User: The target is a bacterial STAS domain-containing protein, possibly just one domain of it, and the binder is an 85-residue minibinder.

Target: MQKYQLPHHLTFNNIKVVYQEVVALIHQGDALEISFDYIDTPNTLCSAFILACIKVSKAHHKKIFFVHVPKGVFVLLEHQDLISVVEGYCS

Starting binder: QNLERFKRPFTLDFDGKLYTFRIIEGVLDPESRMVLYTVEYRGRIFRGVLYFNPDDPPPSREEIAYVVFLAVDGRVELIDEKEEQ

Predicted starting complex, target first:
Amino acid sequence: MQKYQLPHHLTFNNIKVVYQEVVALIHQGDALEISFDYIDTPNTLCSAFILACIKVSKAHHKKIFFVHVPKGVFVLLEHQDLISVVEGYCS
Amino acid sequence: QNLERFKRPFTLDFDGKLYTFRIIEGVLDPESRMVLYTVEYRGRIFRGVLYFNPDDPPPSREEIAYVVFLAVDGRVELIDEKEEQ
């Protein structure tokens, strides 16, 4: 299983590059683990990123997992009614 | 205080596929740290809000458009399509 470590922040300035790197890894293997371990400022970009990655992984029949997701990200997902969509991908 | 309004049709390359969408109305409000949007995508209208943290630099129109697309496209593909079935 390949692993990708997110930077300390997802921002409007870096999310395109981060997403492009993740997509490349999705294509290289059967499964990808994405770590939120360093994320210290959760924001709504985190939820958008999670959805985009799930979409790409499903389109190519790959497995994706998000680990160490902060409570703040889950609060944002709940407010957006997205918990059911991300269930099973987060641990 | 410093509201920025923008409208822009644009095309994004995601995962080797081209996606076209149009921001009908977008408003950046730095005081509230919000981007409010109304977007046309795949013949449908989506409205919403994105928040950014106090430490985030002010995003450009292109950066906002990219994030708005990520938010809208995921909702269309993962939520709305399943609920329509």

What is the site like?

Reply: It is a largely helical face of the target, with hydrophobic I15, L45 and L51, charged K16 and K55, and an adjoining loop carrying F12 and N13. The binder lays its helix across this face, with strands and loops alongside. All structures and outcomes here come from computation, not measurement.

User: What does N53Y, in a binder loop, do?

Reply: The mutant ranks higher and becomes the parent sequence. Asparagine only grazes the target's T41 and N43. Tyrosine lies against both, reaches H9 and T11, and hydrogen-bonds to N43 and the T41 backbone. The larger side chain seems to fill unused space between target loops.

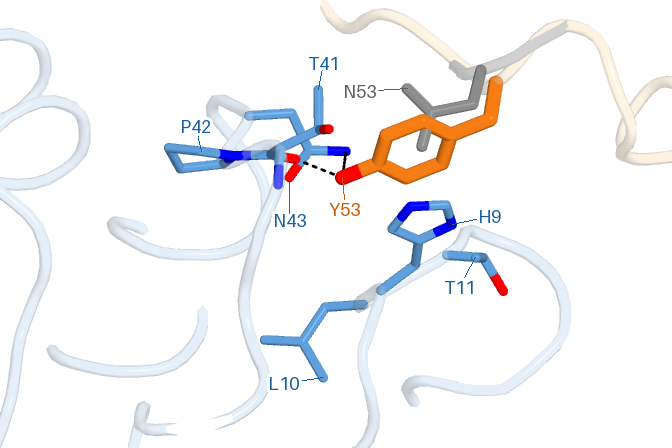
N53Y beside target H9, T11, T41 and N43, with the old side chain gray, the new one orange and target residues blue. Here and below, any dashes link polar atoms that lie close in one sampled model; the text counts only contacts that most of the models share.

User: What about Y53F with D73E in the helix?

Reply: That pair ranks far lower and is dropped. No reliable binding arrangement is predicted, so the new contacts are unknown. Phenylalanine lacks tyrosine's hydroxyl, while glutamate lengthens the side chain that forms a salt bridge with target K55. This mutant cannot tell us which matters.

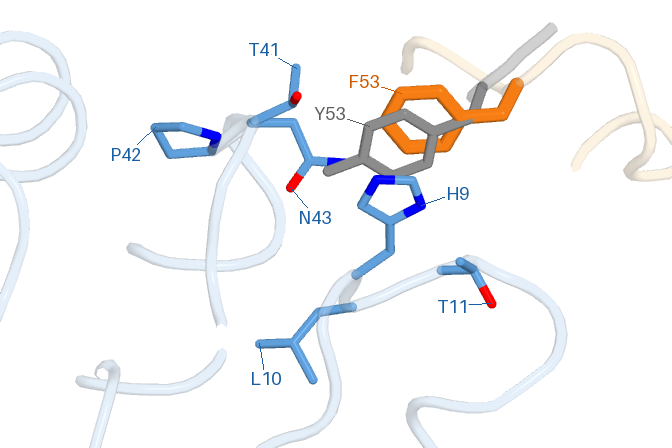
Y53F overlaid on the parent's pose, near target H9, T11, T41 and N43.

User: And P59N, in the loop before the helix?

Reply: It ranks far lower, so proline stays. In the parent, proline rests against target F12, whereas the mutant cannot be placed with confidence. Proline probably supplies both a nonpolar surface and a stiff backbone, and asparagine offers neither.

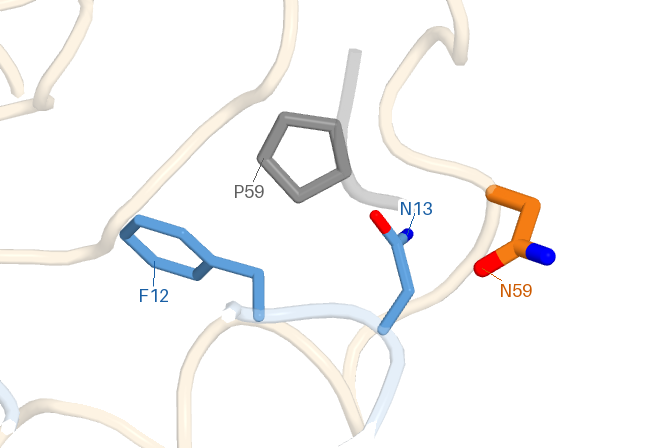
P59N overlaid on the parent's pose, near target F12 and N13.

User: How does E81W fare, toward the helix's end?

Reply: The ranking is about the same, and the parent is kept. Glutamate's salt bridge to target K58 gives way to tryptophan leaning on target S84 and V85, apparently an even trade.

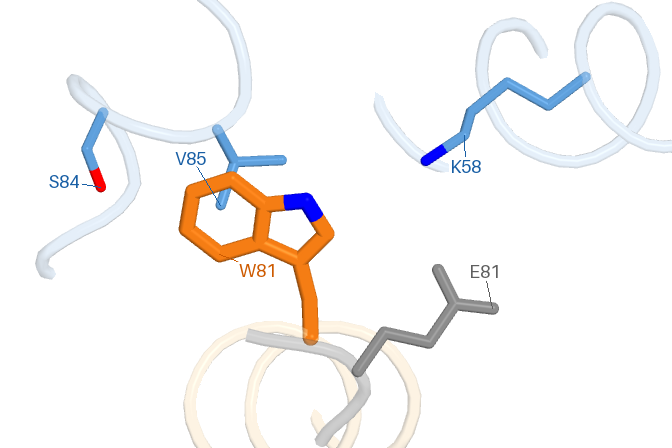
E81W with target K58, S84 and V85.

User: Suppose the helix takes Y66F and L70F together.

Reply: The mutant ranks far lower and is discarded. Y66 lies against target I15 and K16, but F66 only brushes I15. Position 70 moves from target I15 to Y19, A48 and A52. The binder shifts, and its D73 no longer nestles against target K55. A rigid ring at 70 may displace the helix, though neither replacement is tested alone.

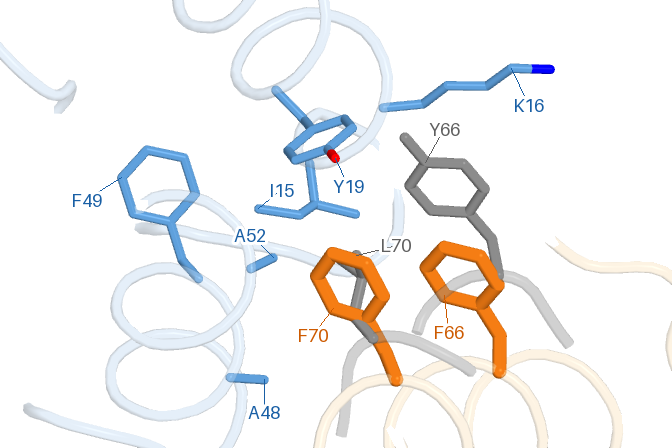
L70F and Y66F among target I15, K16, Y19, A48, F49 and A52.

User: What comes of L50A, in a strand, with E63Q in the helix?

Reply: Together they rank far higher, giving a new parent sequence. Alanine keeps leucine's contact with target F12 but gives up L45, and binder V49 gains a backbone hydrogen bond to target T44. Glutamine, like glutamate, touches target F12 and hydrogen-bonds to N13. A smaller residue may let the strand settle closer, and removing a charge beside a hydrophobic ring may help, but the credit belongs to the pair.

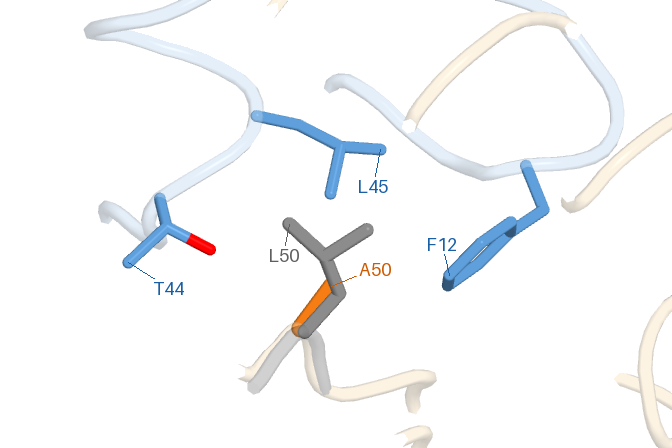
L50A with target F12, T44 and L45.

User: What if Y53F is paired with Y66W?

Reply: This combination ranks higher, and both replacements enter the parent sequence. F53 still covers target H9, T11 and T41 without tyrosine's hydrogen bonds. W66 leaves target I15 but stays on K16. Elsewhere, binder E62 gains a salt bridge to target K16, binder F14 reaches target V23, and binder L70 meets target F49. These gains may outweigh the lost bonds. Since F53 is acceptable here, D73E becomes the likelier cause of the earlier drop, although the background differs.

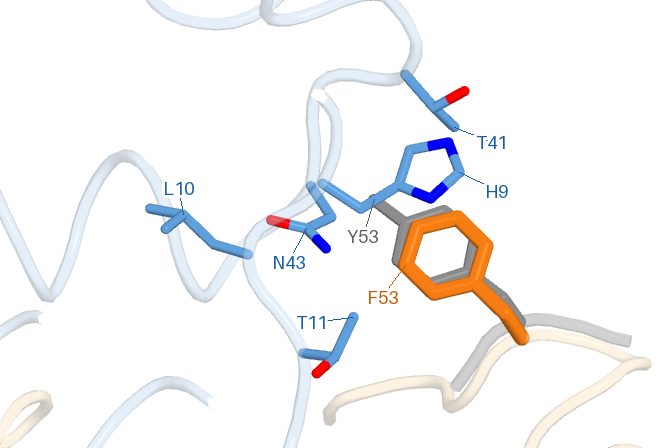
Y53F with target H9, T11, T41 and N43.

User: How do D73Q and K82R, both helical, compare?

Reply: They rank lower and are not kept. Glutamine trades the salt bridge to target K55 for a hydrogen bond to target Y19. Binder K82 just skims target S84, and arginine finds no lasting partner. Binder R75 also loses target L51 and L82, and binder L78 loses target V85, suggesting that this end of the helix loosens.

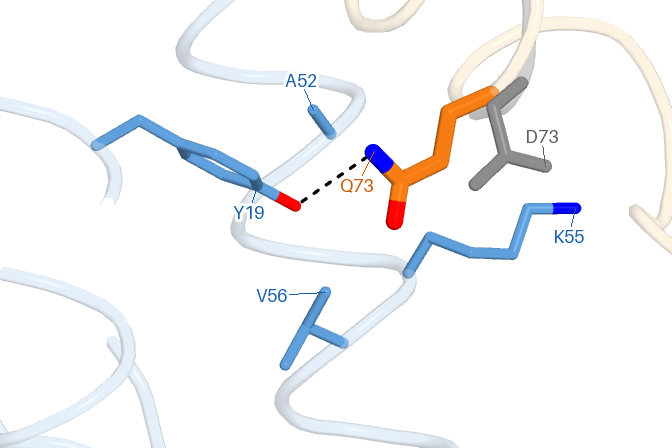
D73Q with target Y19, A52, K55 and V56.

User: And D73Q with the loop replacement D56E?

Reply: This mutant also ranks lower, leaving the parent in place. E56 swaps aspartate's hydrogen bond to target N13 for bonds to the F12 and N13 backbone, and touches T11. Q73 contacts target Y19 and K55, but without a salt bridge. Binder W66 gains target Y19, while binder R75 again loses target L51. The shared D73Q is the natural suspect.

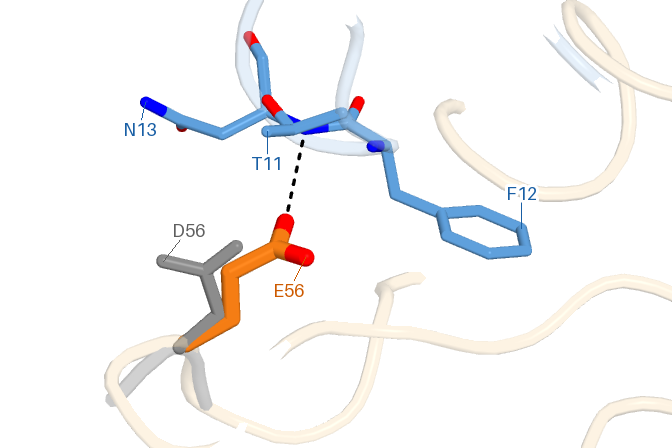
D56E with target T11, F12 and N13.

User: What happens with Y51D, in a binder strand?

Reply: Its rank hardly moves, and it is not adopted. In this parent, tyrosine has only a glancing contact with target F12, and aspartate is similarly marginal against F12 and T44. That slight involvement may explain why such different chemistry is tolerated.

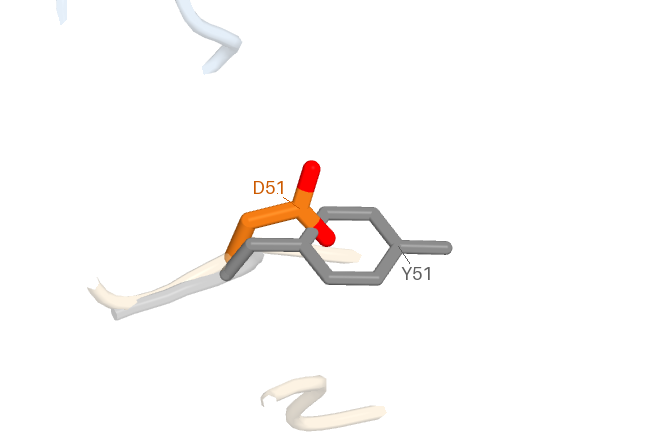
Y51D, with no target residue near enough to be drawn.

User: What about the binder's own Y19F, in a strand, plus V67R in the helix?

Reply: The result ranks far lower, so neither stays. Phenylalanine loses tyrosine's hydrogen bond to target K55. Arginine keeps valine's contacts with target F12 and L45 and bonds to T44, but binder V49 loses its backbone bond to T44, and binder L70 leaves target F49 and A52. A long, charged residue plausibly fits this greasy spot poorly, though the missing hydroxyl may also count.

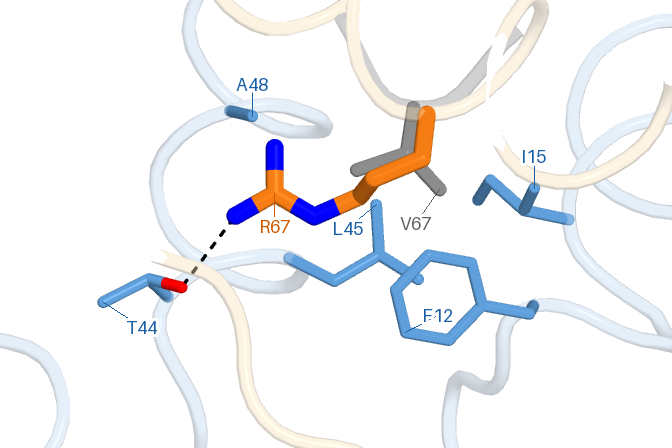
V67R among target F12, I15, T44, L45 and A48.

User: What does D56E do alone?

Reply: It ranks about level with the parent, which is retained. Glutamate again touches target T11 and bonds to the F12 and N13 backbone, replacing aspartate's bond to N13. Either acid seems to serve, which points to D73Q as the cost when the two are combined.

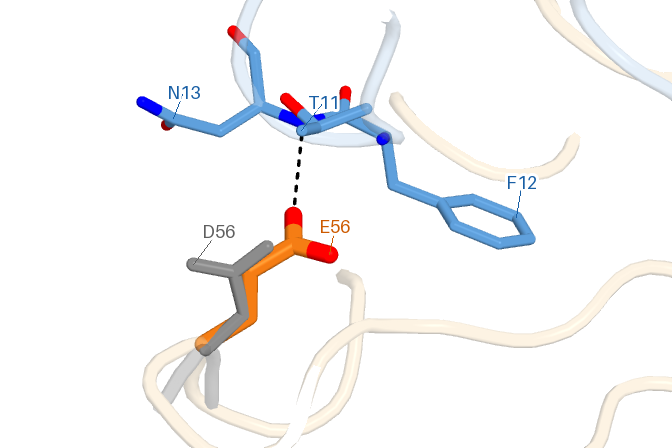
D56E on its own, beside target T11, F12 and N13.

User: And F53Y together with I64V in the helix?

Reply: These rank far lower and are set aside. Tyrosine restores the hydrogen bonds to target T41 and N43, but valine scarcely reaches target F12, which isoleucine presses against. Binder L70 also loses target F49. Because tyrosine serves well in earlier parents, thinner packing around F12 is the likelier explanation.

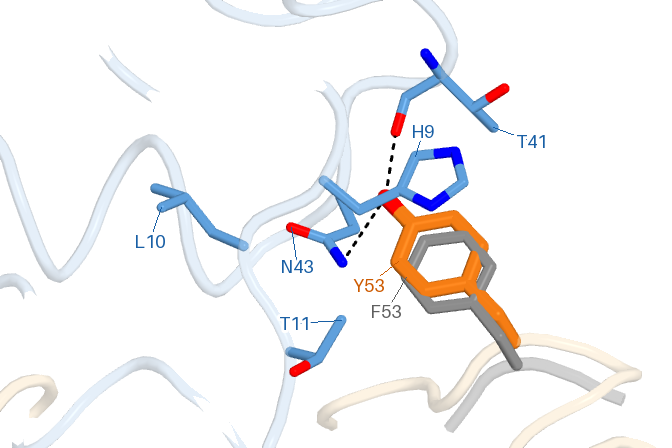
F53Y with target H9, T11, T41 and N43.

User: How about K82R by itself?

Reply: The ranking is essentially unchanged, as is the parent. Lysine's faint contact with target S84 disappears at no apparent cost. Both partners of D73Q are thus neutral alone, strengthening the inference that the binder's negative charge at 73 matters.

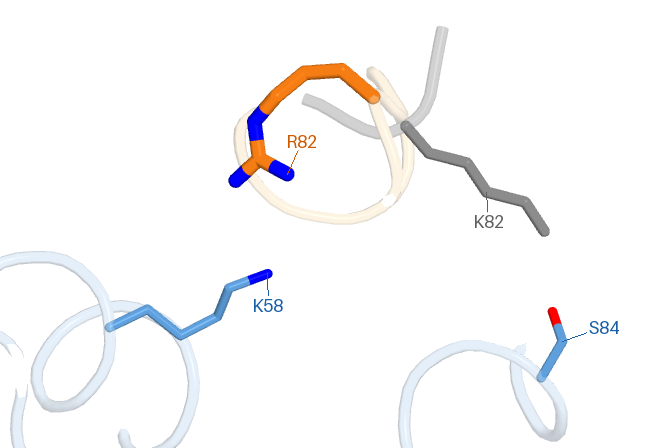
K82R near target K58 and S84.

User: What does I79R do in the helix?

Reply: It ranks about the same and is not carried forward. Isoleucine has no persistent target contact in this parent, while arginine reaches target L82 and hydrogen-bonds to the Q80 backbone. Binder W66 gains target Y19, and binder L70 loses target F49. The added contacts bring no net benefit.

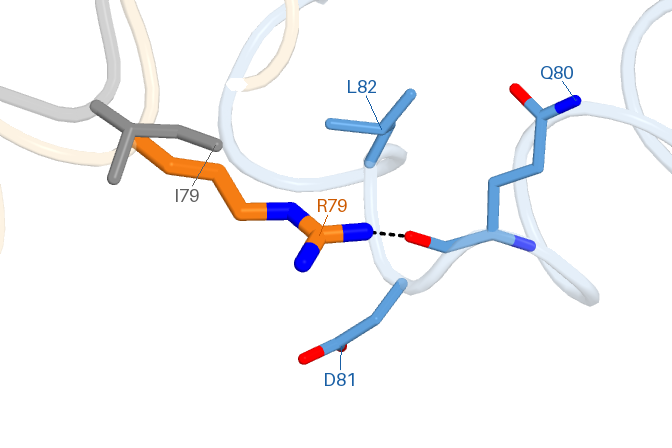
I79R with target Q80, D81 and L82.

User: Where does F53M with V67A land?

Reply: It ranks lower, so the parent stands. Methionine keeps target H9 but loses T11 and T41, and alanine keeps target F12 but loses L45. The hydrogen bonds from binder V49 to target T44 and binder Q63 to target N13 vanish. Binder F14 slides from target V23 to A52 and K55, and binder D15 gains target V56. Both replacements cover less surface, so either could be responsible.

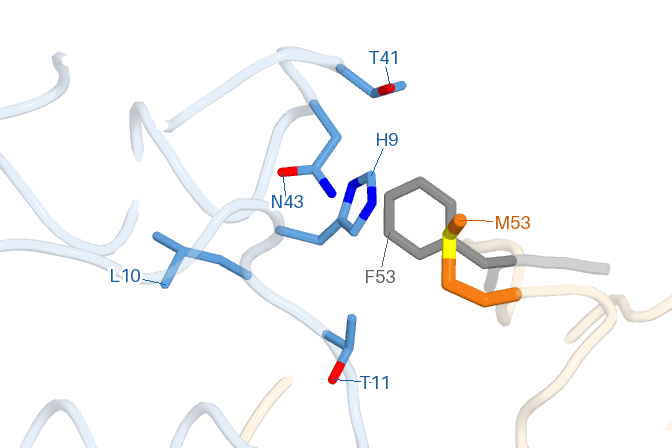
F53M with target H9, T11, T41 and N43.

User: What about D15G, in a loop, with E77R in the helix?

Reply: The pair ranks far lower and is rejected. Glycine gives up aspartate's hydrogen bonds to target H27 and H60. Arginine still lies against target K55, but puts like charges together. Binder W66 gains target Y19 and binder L70 loses target F49, as with the neutral I79R, so the lost bonds or charge repulsion are better explanations.

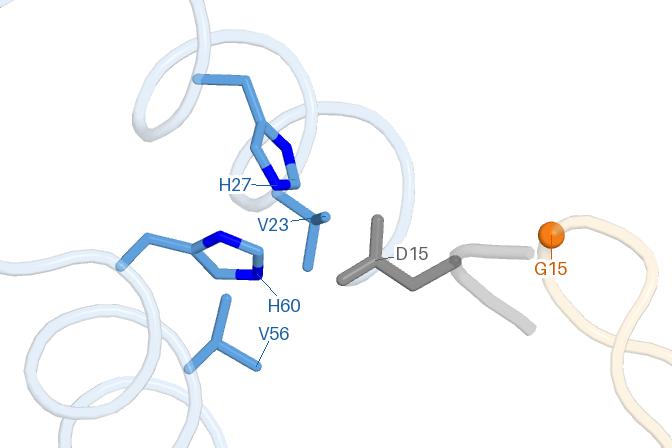
D15G with target V23, H27, V56 and H60.

User: And the loop replacement P57L with V67L?

Reply: This mutant ranks far lower and is not kept, and its placement on the target is uncertain. In the parent, P57 only grazes target N13, while V67 fits against target F12 and L45. Leucine might crowd that spot, or losing proline might relax the loop, but there are no dependable new contacts to decide between them.

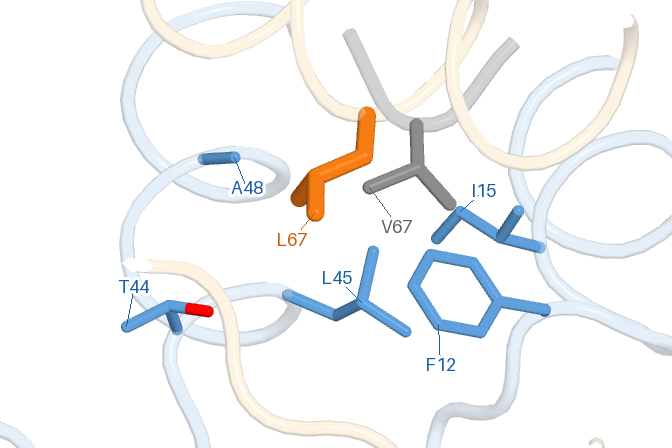
V67L overlaid on the parent's pose, among target F12, I15, T44, L45 and A48.

User: Which design is best overall?

Reply: The one carrying L50A, N53F, E63Q and Y66W. It ranks far higher than the start, and its interface is predicted with confidence.

Best binder: QNLERFKRPFTLDFDGKLYTFRIIEGVLDPESRMVLYTVEYRGRIFRGVAYFFPDDPPPSREQIAWVVFLAVDGRVELIDEKEEQ

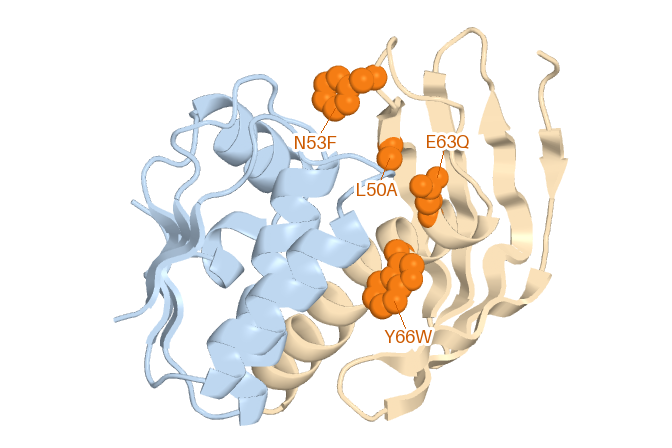
The final complex, with the target pale blue, the binder pale orange and side chains that differ from the start as orange spheres.

User: What does this target want from a binder?

Reply: The predictions favor a snug, uncharged pocket around target F12, formed by binder V35, A50, F52, P59, Q63, I64 and V67. They also favor an aromatic ring at binder 53 against target H9, T11 and T41, and the binder's strand close enough to bond with target T44. Along the helix, the best design places W66 and E62 at target K16, with L70 and L78 on hydrophobic surface.

The clearest polar preference is aspartate at binder 73, facing target K55. Binder Y19 and E77 near that lysine, and binder D15 at target H27 and H60, also look worth keeping. Binder positions 51, 56, 79, 81 and 82 tolerate the replacements tried, without gain.

The predictions disfavor replacing binder P59 with asparagine or neutralizing D73. With less certainty, since the evidence comes from paired replacements, they argue against shrinking I64, resizing V67, putting a ring at 70, lengthening D73 or adding positive charge beside target K55.